Scientist: The target is a dTTP/UTP pyrophosphatase from Cytophagales, possibly a single domain of it. The site is a largely hydrophobic surface formed by helices, a short stretch of strand and nearby loops.

Target sequence: MNLAYRLILASKSPRRQKLLRSLEVDFEIRTKDVDEDFPEDLDPNLVSEFLAIKKSEAFDALAENELILTSDTTVICNGKILNKAADYNEAFGMIEMLSGKSHEVITGVCLRTSDQRITFSETTKVTFATLTTAEIDHYIKKYQPFDKAGAYGIQEWIGMIGIEKIEGDFYNVMGLPLHRLYRALLQFIQH

Starting minibinder, 64 residues: SNFVRQMPMFFYIALRLSREQKVELHDLWTAALETPDDEEARERLRDFVLANGFTEEQLEALVN

In silico complex, binder last:
């Protein structure tokens, strides 16, 4: 893909960097620290897109040839957003809530140039089998999932042994909805 | 690590297995990836994958 822009990924996540690289596009990494606050009355399904936009807006005016990609991923179970767990007890409670149930992983994406903006979100439904207390305890102690929404990573032991069903874009659960992102990037190709 | 290539194949296989077989797949896969020079670990993974009705091509996607 020949982009007419310098693509900039606004993420420190090695996982998102590897995902974007798999689309065979060149990009640079540039990040800004942005608080992840959002209105308490915002529909949970809109939070990841809201935060992707907020991250994009934290950048100053863009050069004419720059295209900034920002994203955010939320985990929603029973209408409740599961943020990063602060400690063992909070992580255990989150994974207990996910155990034996379906939840949604929603990634919001914002593509912005100096004169246009494209935003979207992608939802994937994930179903865990019932997890035992011993399995939850083992995962938290060994993998320390305090840097992950919902207190788990799909690519880790608990996802590998515990997931029964995935409905939607698998890459979306890993951090970027690659199919829709590729289609959106086509709007920025050199003619 | 080729995790972008490997993870979709891992989940394609795992979702067609029982809970106990998922654990066995994880353990065999982890062992094969952690010790790439261990022919026995690789062969155990291969035997498991083929015995459960998956192909050599799917095994290649899982490990490469």
């Amino acid at each position: 893909m020949n982009l007419a822009y310098r693509l900039i990924l606004a993420s420190k996540s090695p996982r998102r960097q590897k995902l974007l690289r798999s689309l065979e596009v060149d990009f640079e990494i540039r990040t800004k620290d942005v608080d992840e606050d959002f209105p308490e009355d915002l529909d949970p399904n809109l939070v990841s897109e809201f935060l992707a936009i907020k991250k994009s807006e934290a950048f100053d005016a863009l050069a004419e040839n720059e295209l900034i990609l920002t994203s955010d991923t939320t985990v929603i179970c029973n209408g409740k957003i599961l943020n990063k767990a602060a400690d063992y007890n909070e992580a255990f409670g989150m994974i207990e809530m996910l155990s034996g149930k379906s939840h949604e992983v929603i990634t919001g994406v914002c593509l912005r140039t100096s004169d246009q903006r494209i935003t979207f979100s992608e939802t994937t439904k994930v179903t865990f089998a019932t997890l035992t207390t011993a399995e939850i305890d083992h995962y938290i102690k060994k993998y320390q999932p305090f840097d992950k929404a919902g207190a788990y990573g799909i690519q880790e032991w608990i996802g590998m042994i515990g997931i029964e069903k995935i409905e939607g874009d698998f890459y979306n659960v890993m951090g970027l909805p690659l199919h829709r992102l590729y289609r959106a990037l086509l709007q920025f190709i050199q003619h | 690590s080729n995790f972008v290539r490997q993870m979709p194949m891992f989940f394609y296989i795992a979702l067609r297995l029982s809970r106990e077989q998922k654990v066995e797949l994880h353990d065999l896969w982890t062992a094969a990836l952690e010790t790439p020079d261990d022919e026995e670990a690789r062969e155990r993974l291969r035997d498991f994958v083929l015995a459960n009705g998956f192909t050599e091509e799917q095994l290649e996607a899982l490990v490469n």

How does the binder sit there?

Colleague: All structures and binding effects here are computed predictions, not measurements. The binder's first helix runs across the target's Y171, F170, M160 and I166, while its second lies against W157, M160 and I161 and reaches E135.

Scientist: In the first round, does F10W/R19V bind better or worse than the starting design?

Colleague: Far worse, by prediction, with no reliable binding pose. In the parent sequence, binder F10 rests on target M160, and binder R19 forms a salt bridge with E135 and a hydrogen bond to the T130 backbone. Valine can make neither bond, and tryptophan adds bulk, but this pairing cannot separate their effects.

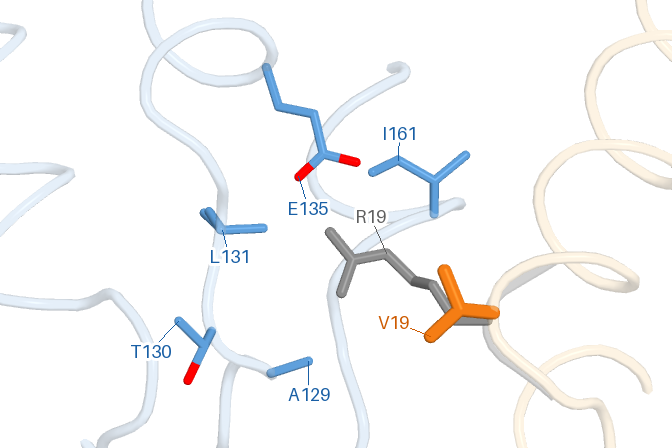
R19V laid onto the earlier pose near target T130, E135 and I161, with the old side chain gray, the new one orange and target residues blue. Throughout, dashed lines are the polar contacts of just the one model drawn; only those that persist from model to model count as bonds in the text.

Scientist: If the binder carried P8Q, would binding get stronger?

Colleague: Yes, it is predicted to strengthen. Proline and glutamine both lie against the target's F170 and Y171, so the contacts don't explain the gain. Replacing proline restores a backbone NH, which may steady the first helix. P8Q joins the parent sequence.

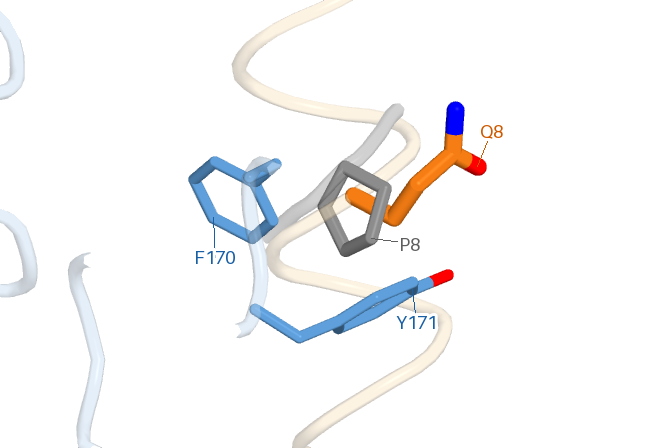
P8Q beside target F170 and Y171.

Scientist: Where does H26Y/W29F stand relative to that new parent?

Colleague: Ahead in predicted binding, and both mutations are kept. On the second helix, Y26 retains histidine's contacts with target W157, M160 and I161 and adds a hydrogen bond to Y143. F29 meets M160 as tryptophan does. Tyrosine's longer reach may help, though neither mutation is tested alone.

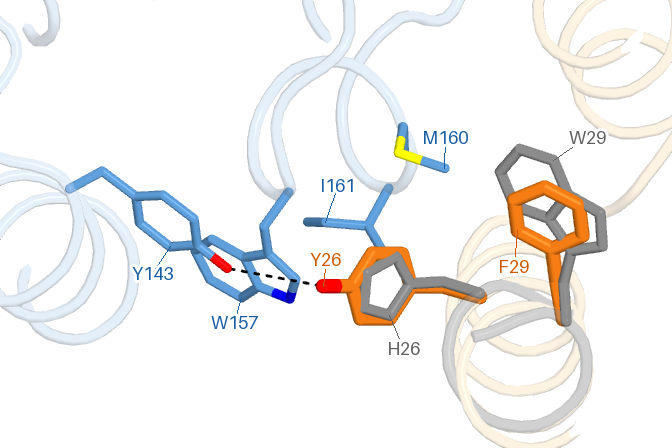
H26Y/W29F with target Y143, W157, M160 and I161.

Scientist: Does V4W improve binding or reduce it?

Colleague: Predicted binding drops sharply, and the model cannot settle on a complex. Binder V4 nestles against the target's K18, L19 and Y171. A compact valine suits that spot, which probably lacks room for an indole ring.

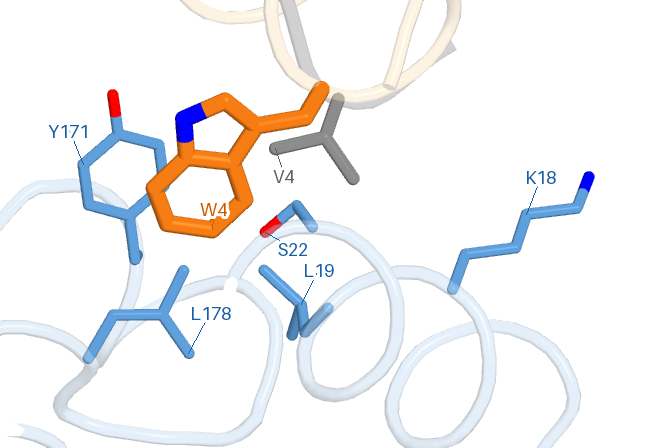
V4W laid onto the earlier pose near target K18, L19, S22 and Y171.

Scientist: Would M7A strengthen binding?

Colleague: No, it is expected to weaken greatly, leaving no dependable pose. The parent's M7 reaches from the first helix to target Q155, F170 and M174. Alanine is likely too short to fill the space that methionine's flexible chain occupies.

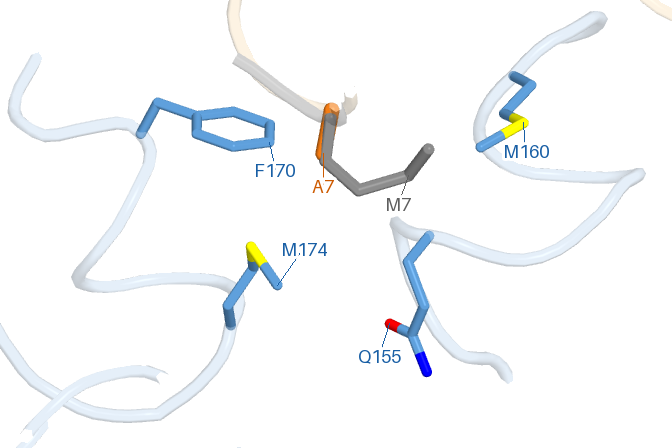
M7A among target Q155, M160, F170 and M174.

Scientist: How does Q8E/L15Y compare with the parent sequence?

Colleague: It falls far behind in the predictions and has no convincing placement. Binder Q8 touches target F170 and Y171, while L15 lies along I163, E164, K165 and I166. A charge beside the aromatic rings could be costly, as could a larger side chain against the strand. Either or both may be responsible.

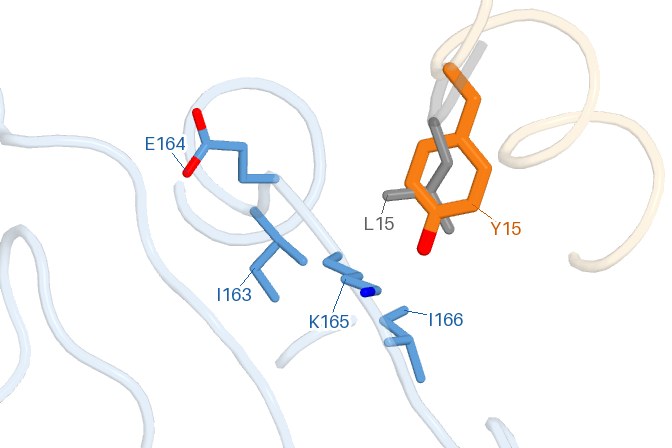
L15Y beside target I163, E164, K165 and I166.

Scientist: Is M7R/L15V better or worse?

Colleague: Much worse in modelled binding, with no trustworthy pose. Arginine brings a charge to where binder M7 meets target F170 and M174, and valine shortens position 15's reach toward I163 and I166. Both plausibly disturb hydrophobic packing, but I can't apportion the loss.

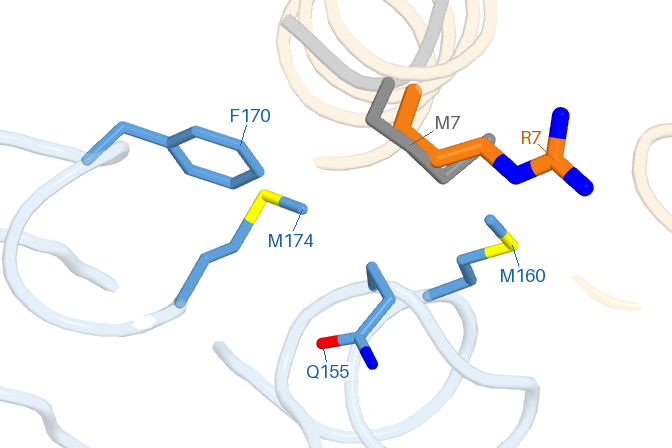
M7R near target Q155, M160, F170 and M174.

Scientist: Would the binder hold more tightly with F11Y?

Colleague: No, predicted binding weakens severely, and the pose becomes uncertain. Binder F11 sits among the target's I154, G159, M160, I163 and F170. Tyrosine adds only a hydroxyl, which suggests this pocket has no room or no bonding partner for it.

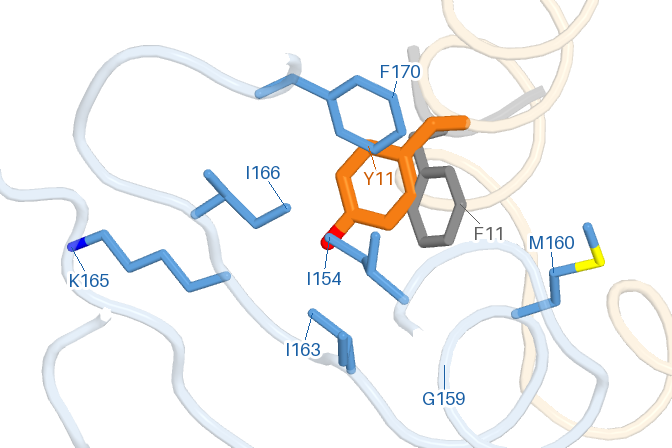
F11Y surrounded by target I154, G159, M160, I163 and F170.

Scientist: Where does K22H/Y26R stand?

Colleague: Far behind the parent, by prediction, without a credible complex. Binder K22 leans on target I161, probably through its hydrocarbon stem. Y26 covers W157, M160 and I161 and hydrogen-bonds to Y143. Both side chains change, so this round alone cannot locate the problem.

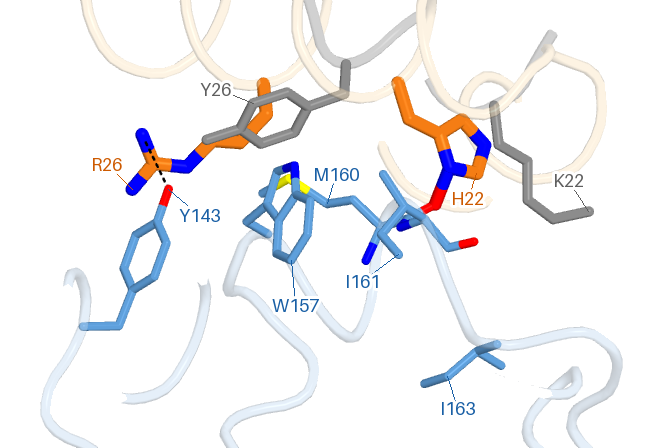
K22H/Y26R near target Y143, W157, M160 and I161.

Scientist: And is Y26R by itself better or worse than the parent?

Colleague: Far worse in computed binding, again with no reliable pose. This mutation is enough to cause such a loss, leaving the effect of K22H unknown. Histidine and tyrosine both lay a ring against target W157, M160 and I161, and a flexible, charged arginine is probably a poor substitute.

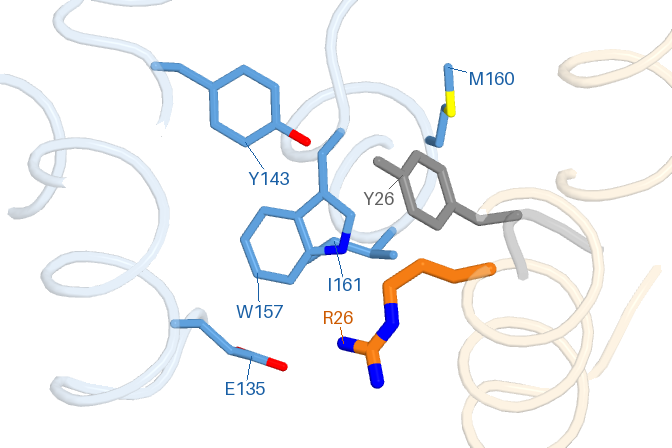
Y26R near target Y143, W157, M160 and I161.

Scientist: Would R19A make binding stronger?

Colleague: No, it is predicted to become much weaker, and the binder finds no clear placement. In the current parent, R19 touches target A129, hydrogen-bonds to the backbones of T130 and I161, and pairs with E135. Alanine can't supply that polar network, whose loss could also explain the earlier F10W/R19V result.

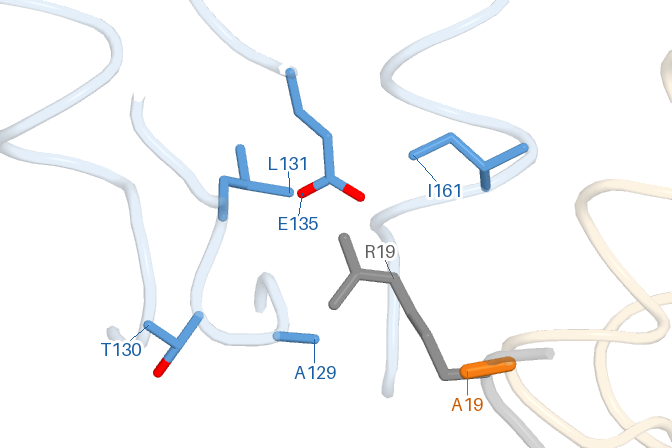
R19A near target A129, T130, E135 and I161.

Scientist: How does Q8W/L15K rank against the parent?

Colleague: Far behind for predicted binding, with the complex unresolved. Tryptophan may crowd target F170 and Y171, where glutamine fits. Lysine puts a charge where leucine meets I163 and I166, though E164 is nearby. Each replacement of binder L15 so far comes with another mutation, so its own importance remains uncertain.

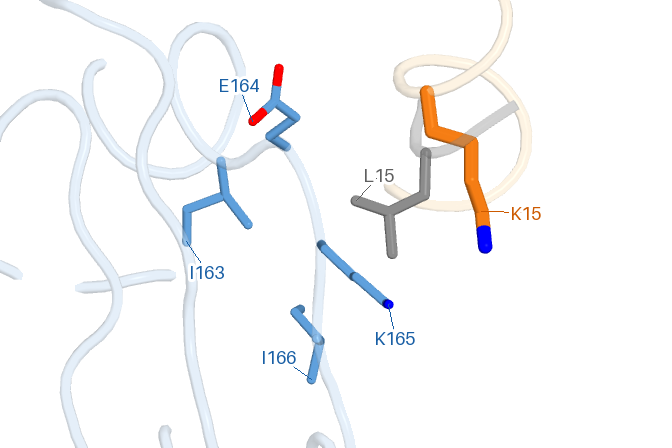
L15K beside target I163, E164, K165 and I166.

Scientist: Does F11E bind better or worse?

Colleague: Its expected binding drops steeply, and no convincing pose emerges. Glutamate removes the binder's ring and would bury a charge among target I154, M160, I163 and F170. Together with F11Y, this points to a pocket that prefers a wholly nonpolar occupant.

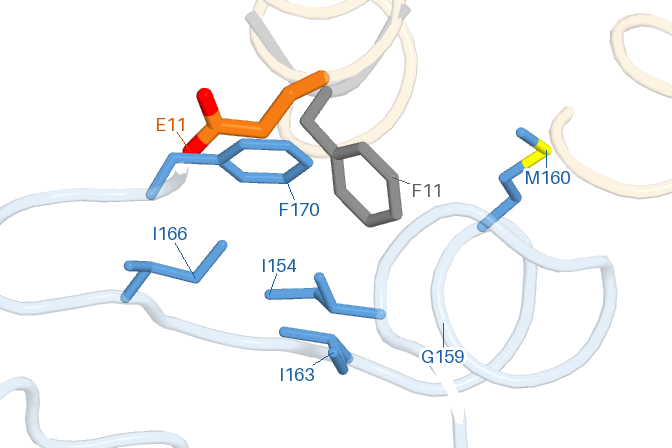
F11E among target I154, G159, M160, I163 and F170.

Scientist: If the binder carried A14L, would binding strengthen?

Colleague: No, the prediction is a large loss, with no settled pose. Binder A14 only grazes target M160. That slight contact need not mean spare room, since leucine may wedge the first helix away from the surface.

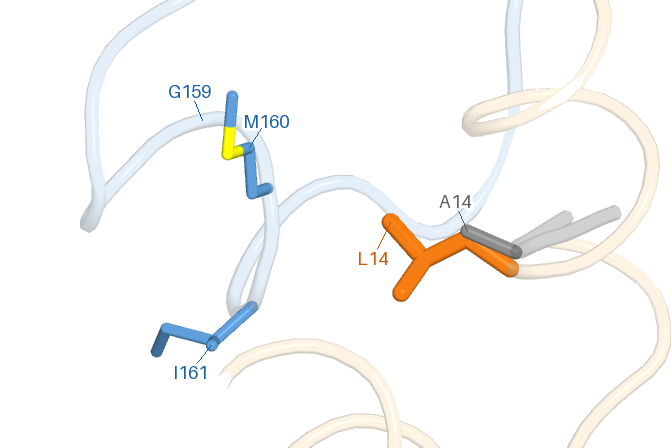
A14L near target G159, M160 and I161.

Scientist: Where does Q8A stand relative to the parent sequence?

Colleague: Ahead in predicted binding, so it is carried forward. Alanine touches target F170 and Y171 just as glutamine does, and the contacts offer no explanation. Its strong helix preference and small nonpolar side chain may suit a close approach to those rings.

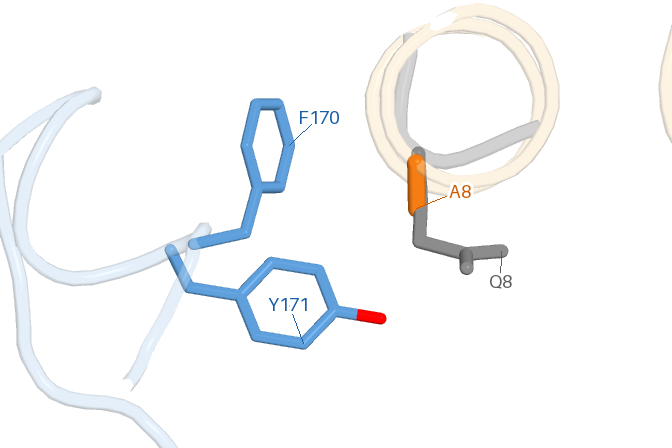
Q8A beside target F170 and Y171.

Scientist: Which design comes out best overall?

Colleague: The one carrying P8A/H26Y/W29F. It is predicted to bind far better than the start, with a confidently modelled interface. Binder Y26 still lies on target W157, M160 and I161, but its hydrogen bond to Y143 is absent from this model, so that bond is doubtful.

Its sequence is: SNFVRQMAMFFYIALRLSREQKVELYDLFTAALETPDDEEARERLRDFVLANGFTEEQLEALVN

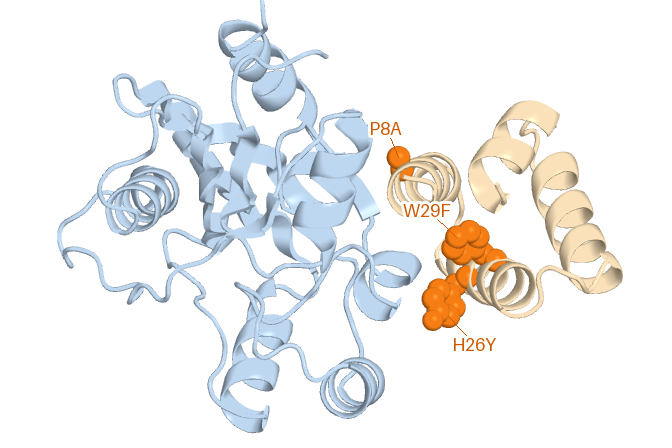
The whole final complex, with the target pale blue, the binder pale orange and side chains that differ from the start as orange spheres.

Scientist: So what does this target want from a binder?

Colleague: On the binder's first helix, the predictions favor compact valine at 4, methionine at 7 reaching target F170 and M174, and phenylalanine at 11 in the hydrophobic pocket. They favor alanine at 8 and 14. Leucine at 15, along the target strand, is the cautious choice, though it is never varied alone.

On the second helix, they favor arginine at 19, bonding to target E135 and nearby backbone, and an aromatic ring at 26 against W157, M160 and I161, with Y26 and F29 supported as a pair. They argue against proline at 8, added bulk at 4 or 14, trimming 7 or 19 to alanine, polar groups at 11, and arginine at 26.